# Mutating a nanobody against Str. FM013 from Penicillium

The site on Str. FM013, a Penicillium protein, posed a problem of covering a largely nonpolar, mostly helical surface while accommodating the charged side chains scattered across it. The binder was a nanobody (VHH), numbered here sequentially along its chain. All structures and binding outcomes below came from computation, not experiment.

Target sequence: MTRVTRWSDKEVTVAVYFTSRGVRPKSVRCLLKRRGFDRSCDAIESKVALVLKQHAHLRGPKGPKRRWDWRTVDGWIDDLLGSPESVNTLINITFEDAEDVASFAAS

Starting nanobody, the first lead: QVQLQESGGGLVQPGGSLRLSCAASGDISSILAMGWYRQSPGKQRELVATILDDGIALHVYSVKGRFTISRENAKNAWYLQMNSLKPEDTGVYYCHALLSGRRKSWGQGTQVTVSS

Folding the sequences together gives this model.
Amino acid sequence: MTRVTRWSDKEVTVAVYFTSRGVRPKSVRCLLKRRGFDRSCDAIESKVALVLKQHAHLRGPKGPKRRWDWRTVDGWIDDLLGSPESVNTLINITFEDAEDVASFAAS
Amino acid sequence: QVQLQESGGGLVQPGGSLRLSCAASGDISSILAMGWYRQSPGKQRELVATILDDGIALHVYSVKGRFTISRENAKNAWYLQMNSLKPEDTGVYYCHALLSGRRKSWGQGTQVTVSS
């Protein structure tokens, strides 16, 4: 039986953090690539959906425009990686990151 | 062809708040993203927060929960609300526009000093 490529905690951190802030899969893919991770947009969407299924508390109160609970997400990510400094190196946006995200929004 | 003017900097005690403003003029339709950068003494200029044309706001981890970037479309103005300020937030804060065609525009900077 063929095993699906396992996501590292670092890859999950990038995908969940930026998706929770509204970054679209195309842009999340670019952010992952700049950090050395190669995932398709479909893989990103599927992984984030699985995380939310397993950890429903990462979302805020239900309502017409239900949002992610950023405080809970950040705590969850800190626990996942075991240190805030490891998280910082992955989620700090560079100038190049901002250009990539903005370029996809404009196209 | 975009001019940026910052305001709102100053001297504040630790735990205090400031609101920085950035007013844009010129070819506003060319703006793809706006950002706030800061430069601390002896360090390189670093991104603090950016906001995309569609309203998505992103903040660096060190300021999350304390700083909020926002946009007021009717005034072509962008803001950085800075709460719970710490001495390490001291520096010159720059407004930055990423423009179509990979062009860039910088403001002149506004000093923020967090000290007792």

Mutations always refer to the nanobody.

## Round 1: L32->F and L52->H

Engineered into the current lead, these mutations loosened predicted binding. L32 in CDR1 had rested on target A106, and L52 in CDR2 on target V101 and A102. Rings may have fitted these small side chains poorly, but the variant could not be placed reliably, and neither mutation was tested alone.

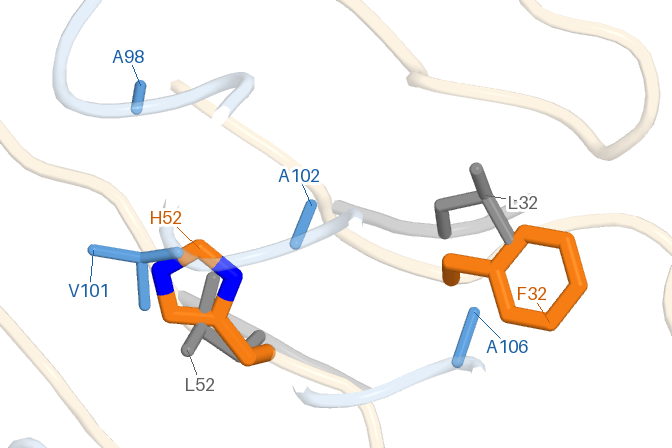
L52->H and L32->F near target A98, V101, A102 and A106, with old side chains gray, new ones orange and target residues blue. Dashes in these pictures mark polar contacts in a single prediction; a bond that most other predictions lack is treated as absent in the text.

## Round 2: A57->Y

With A57->Y in place, the binder appeared to match the current lead in predicted binding. This CDR2 alanine had made no stable contact, and tyrosine only grazed target R21, apparently adding little. The mutation was not kept.

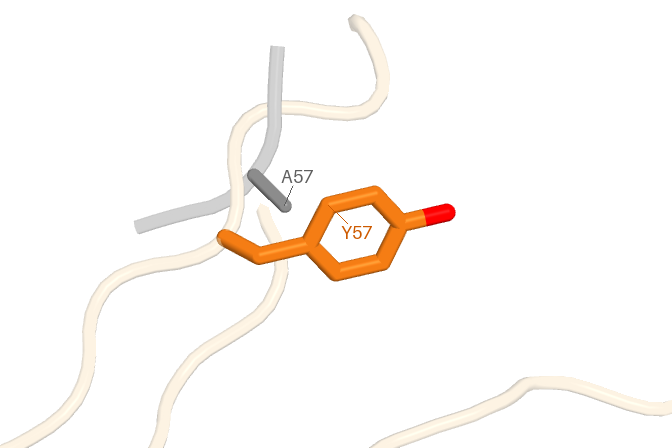
A57->Y, with no target residue close enough to draw.

## Round 3: L32->V and K104->I

This variant was dropped for weaker predicted binding. K104 in CDR3 had lain against target F95 and formed a salt bridge with target E99. Isoleucine could not supply that charge, and valine shortened the side chain facing target A106. Either might have mattered; the binding geometry remained uncertain.

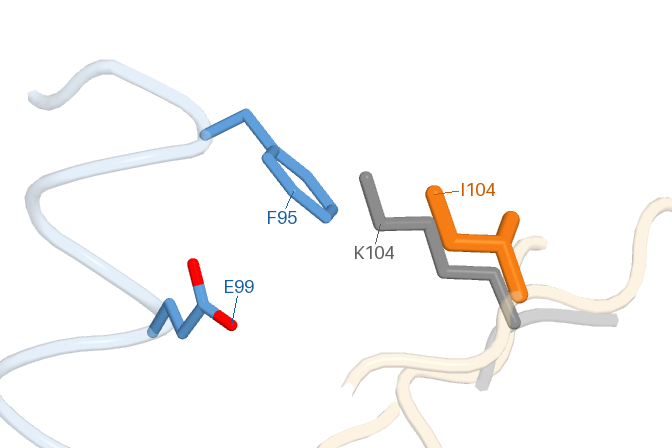
K104->I beside target F95 and E99.

## Round 4: L58->I

Introducing L58->I weakened modelled binding. L58 in CDR2 had nestled against target V23 and I93, and its isomer gave no dependable arrangement. Isoleucine is similarly hydrophobic but branches nearer the backbone, suggesting that shape mattered here.

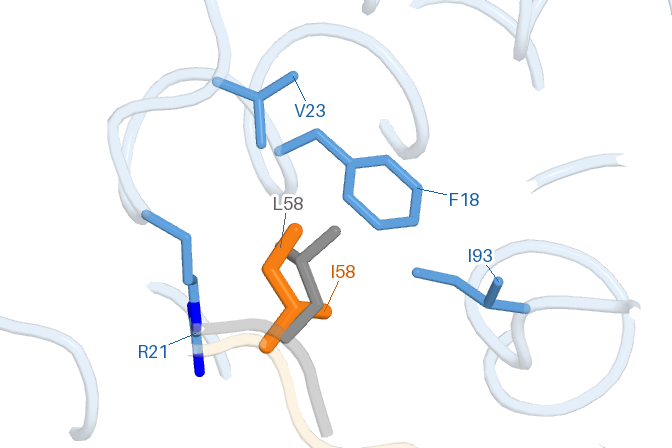
L58->I among target F18, R21, V23 and I93.

## Round 5: L98->W

With L98->W, the binder was predicted to underperform the current lead. L98 in CDR3 had leaned on target E99. The much larger indole may have been hard to accommodate, although no trustworthy complex emerged to show this.

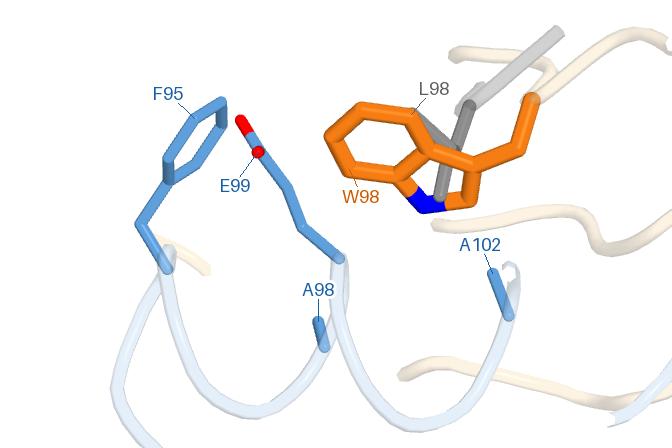
L98->W near target F95, A98, E99 and A102.

## Round 6: L52->F and L58->S

This pair was set aside, as computed binding fell. Phenylalanine added bulk opposite target V101 and A102, while serine removed most of the hydrocarbon that had met target V23 and I93. The docking was uncertain, and the two effects could not be separated.

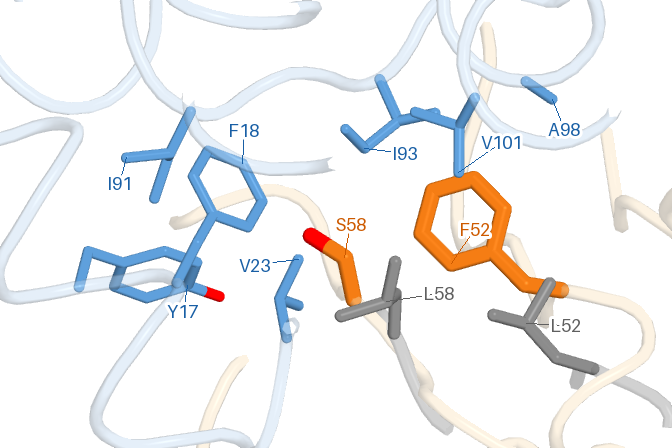
L58->S and L52->F with target F18, V23, I93, A98 and V101.

## Round 7: L58->Q

Built into the current lead, L58->Q lowered predicted affinity. Glutamine offered a polar amide where leucine had met nonpolar target V23 and I93. Burying an amide without partners is costly, a plausible explanation that the unresolved interface could not confirm.

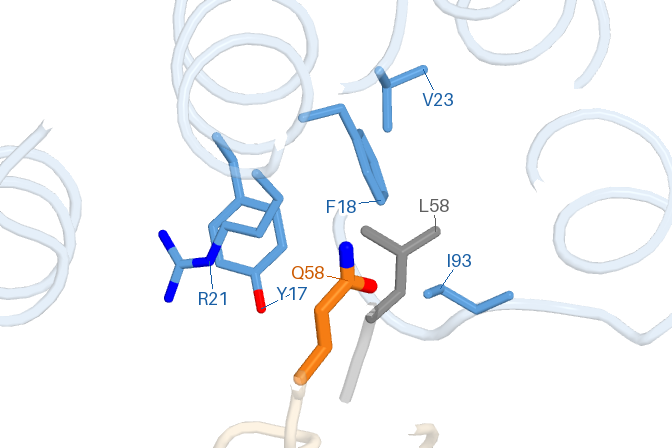
L58->Q near target Y17, F18, R21, V23 and I93.

## Round 8: L58->Y

Carrying L58->Y, the binder fell behind the current lead in predicted binding and had no well-defined placement. A broad, flat ring was presumably a poor substitute for leucine's compact fork against target V23 and I93.

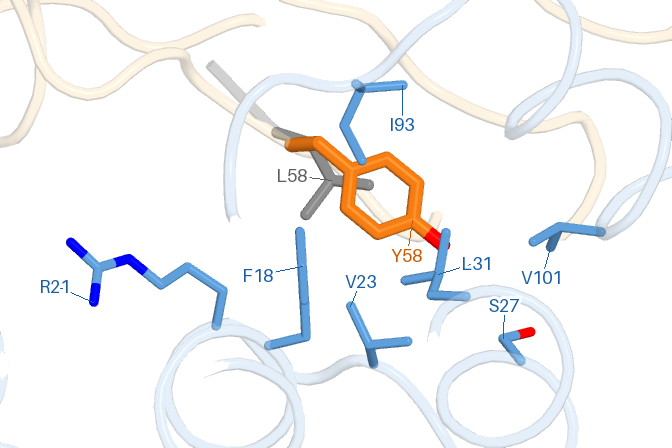
L58->Y among target F18, R21, V23, I93 and V101.

## Round 9: L98->D

The L98->D variant was discarded for poorer modelled binding. Its contacts were uncertain, but aspartate replaced a nonpolar neighbour of target E99 with a like charge, which could have caused repulsion.

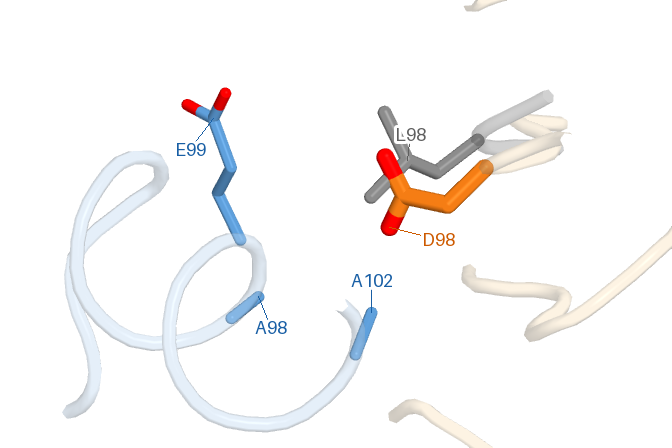
L98->D beside target A98, E99 and A102.

## Round 10: L32->F and K104->E

Together these mutations loosened computed binding. Glutamate reversed the charge that had paired with target E99, while phenylalanine enlarged the residue beside target A106. Repulsion was plausible, but L32->F confounded that reading and no reliable structure settled it.

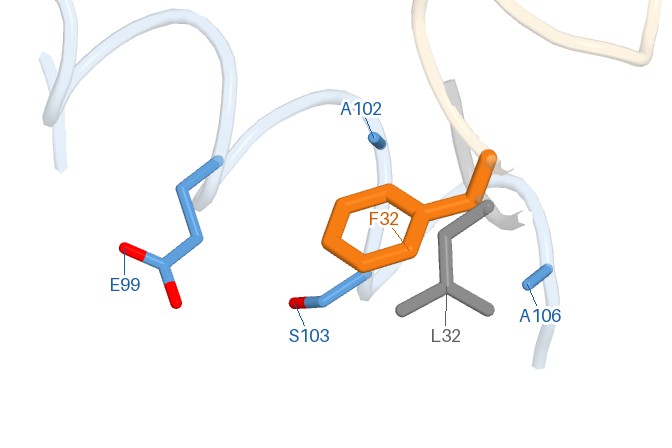
L32->F near target E99, A102, S103 and A106.

## Round 11: I56->K and L58->R

With both in place, the binder was predicted to trail the current lead badly. I56 in CDR2 had covered target G22, next to the contacts of L58 with target V23 and I93. Long cations probably suited this nonpolar patch poorly, especially near target R21, though their positions could not be established.

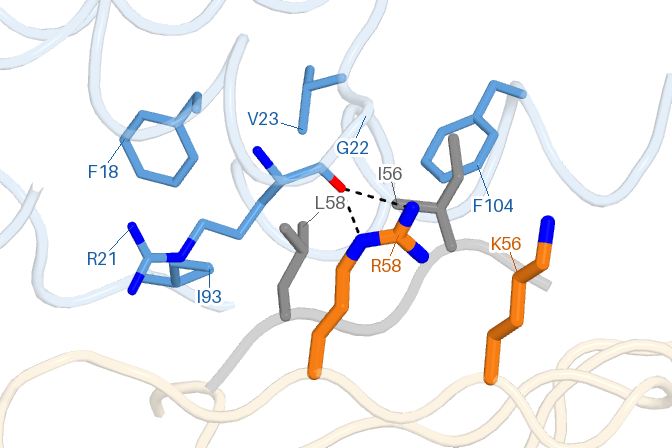
L58->R and I56->K around target F18, R21, G22, V23 and I93.

## Round 12: L98->Y and S100->P

This variant was dropped because predicted binding declined. Tyrosine replaced the leucine against target E99. S100 had no persistent target contact, but proline could have reshaped CDR3. With the complex poorly defined, neither explanation could be singled out.

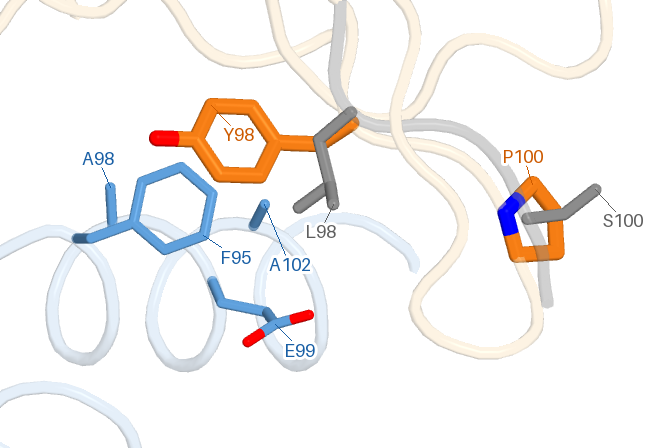
L98->Y and S100->P near target F95, A98, E99 and A102.

## Round 13: D53->R

Engineered into the current lead, D53->R tightened predicted binding and was carried forward. The CDR2 aspartate had no lasting contact, and arginine merely brushed target A106. So faint a touch did not explain the gain; the charge reversal may have acted indirectly.

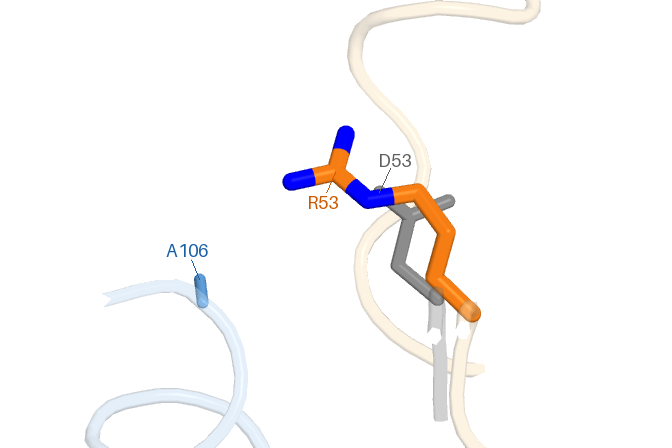
D53->R beside target A106.

## Round 14: D54->E and A57->G

With these CDR2 mutations, the binder appeared far weaker in the model than the current lead, now carrying R53. D54 had only skimmed target A105, and A57 had no regular partner, so their contacts explained little. A longer acid or a more flexible backbone may have unsettled the loop, and the variant found no convincing orientation.

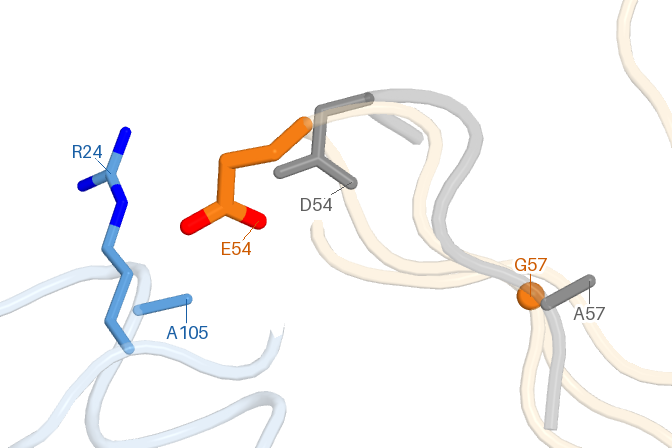
D54->E and A57->G with target R24 and A105.

## Round 15: L58->Y

Retested alongside R53, L58->Y was dropped with a large loss of predicted binding. In the current lead, L58 lay against target R21 as well as V23 and I93. Tyrosine again yielded no credible fit, consistent with a niche shaped for leucine.

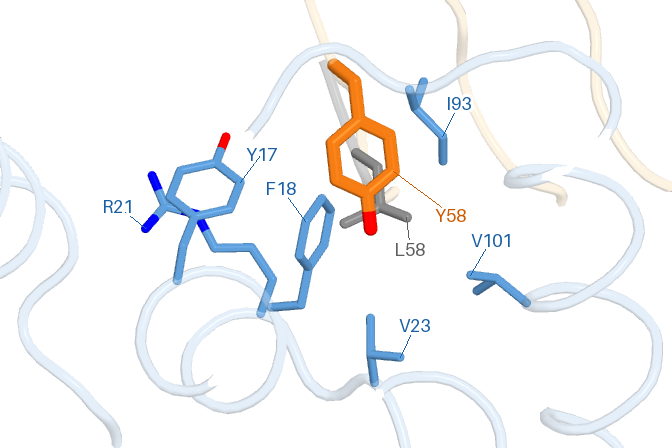
L58->Y among target Y17, F18, R21, V23, I93 and V101.

## Round 16: L98->R and K104->E

Adding this pair sharply reduced computed affinity. Both original residues had contacted target E99, and K104 had also met target F95. Arginine might in principle have replaced lysine's salt bridge, but the combination gave up a nonpolar side chain, added an acid and left the interface unresolved.

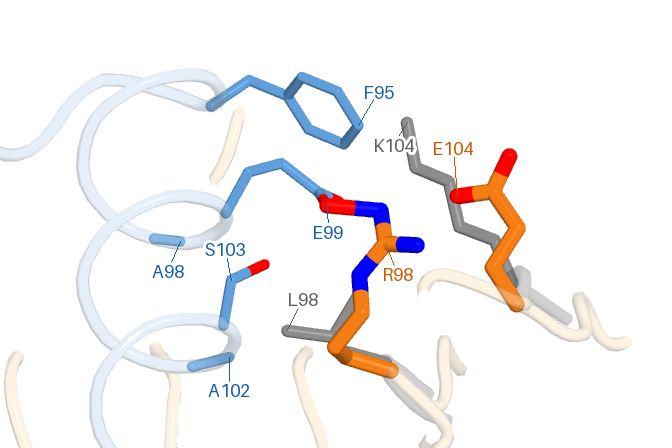
L98->R and K104->E near target F95, A98, E99 and A102.

## Round 17: L52->D and K104->R

With these mutations, the binder was predicted to outbind the current lead by a wide margin, and both were kept. D52 retained the contact with target A102 but lost V101. R104 stayed on target F95 without the salt bridge to E99.

New packing appeared elsewhere: framework L47 on target T94, and CDR2 residues T50 and D54 on target A98 and A105, respectively. A shorter residue 52 may have let the surfaces settle together, but neither mutation could be credited alone.

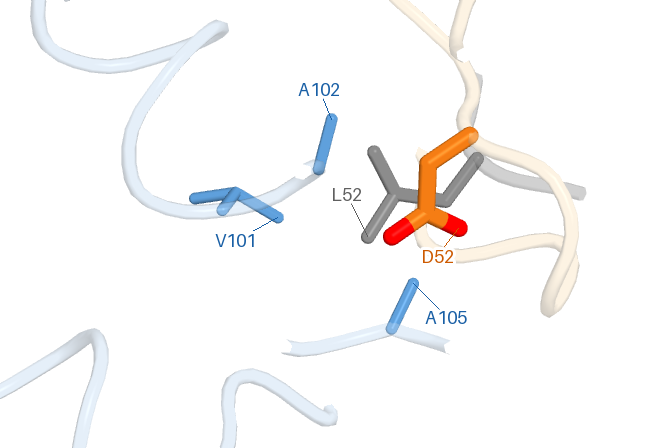
L52->D beside target V101, A102 and A105.

## Round 18: D52->Y

The D52->Y variant was rejected, with far weaker predicted binding. Tyrosine kept the contact with target A102, added A98 and V101, and hydrogen-bonded to the A98 backbone. Framework Y61 gained a hydrogen bond to target D78, framework K64 packed against target D74, and R104 formed a salt bridge with target E99.

However, binder L47, T50 and I56 lost their contacts with target T94, A98 and V101, respectively. The ring may have propped the surfaces apart, costing more than its new bonds repaid.

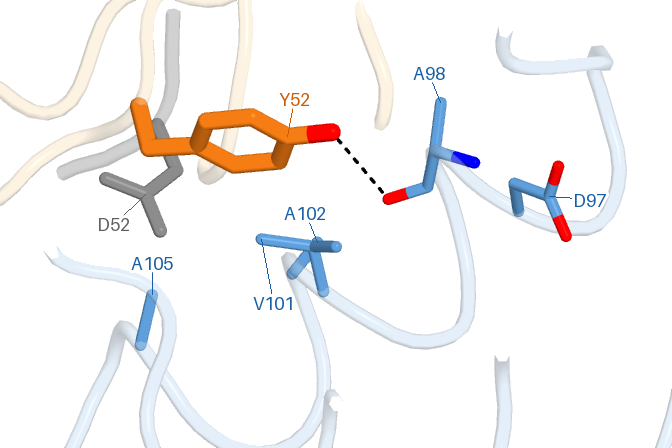
D52->Y among target D97, A98, V101, A102 and A105.

## What this target wants from a binder

The best design came from round 17 and carried L52->D, D53->R and K104->R. Its interface was confidently modelled, and its predicted binding far exceeded that of the starting nanobody.

Final sequence: QVQLQESGGGLVQPGGSLRLSCAASGDISSILAMGWYRQSPGKQRELVATIDRDGIALHVYSVKGRFTISRENAKNAWYLQMNSLKPEDTGVYYCHALLSGRRRSWGQGTQVTVSS

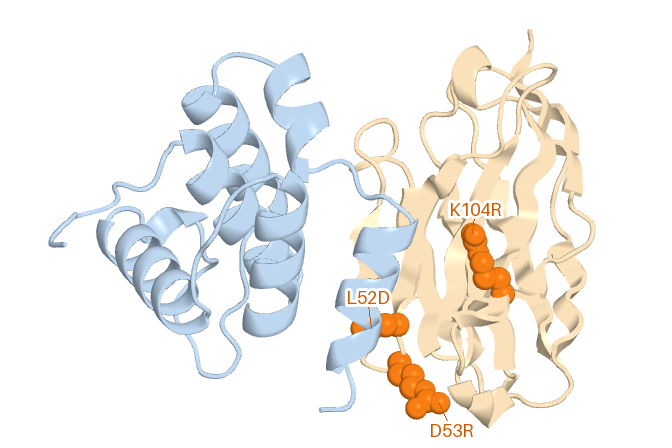
The whole final complex, with the target pale blue, the binder pale orange and side chains that differ from the start as orange spheres.

The predictions favored leucine at binder position 58, finally surrounded by target F18, R21, V23, I93 and V101; even isoleucine fared worse. Neighbouring I56 added nonpolar cover over target G22 and V101. Position 52 did best with short aspartate, introduced together with R104, and position 53 preferred arginine to aspartate.

Around target F95 and E99, the predictions favored leucine at binder position 98 and a long basic residue at 104, although 104 was never varied alone. Binder H96 also lay on F95, and R102 supplied the salt bridge to E99.

The framework contributed too, though it went unmutated: L47 met target I93 and T94, Y61 covered target V87, N88 and I91 and made a backbone hydrogen bond with N92, and K64 paired with target D74.

The predictions argued against replacing L58, putting rings at 52, or putting bulk or an acid at 98. Variants that changed L32 or removed the positive charge at 104 also fared worse, though always with a second mutation. Overall, close fit across the surface appeared to matter more than extra bonds around one large side chain.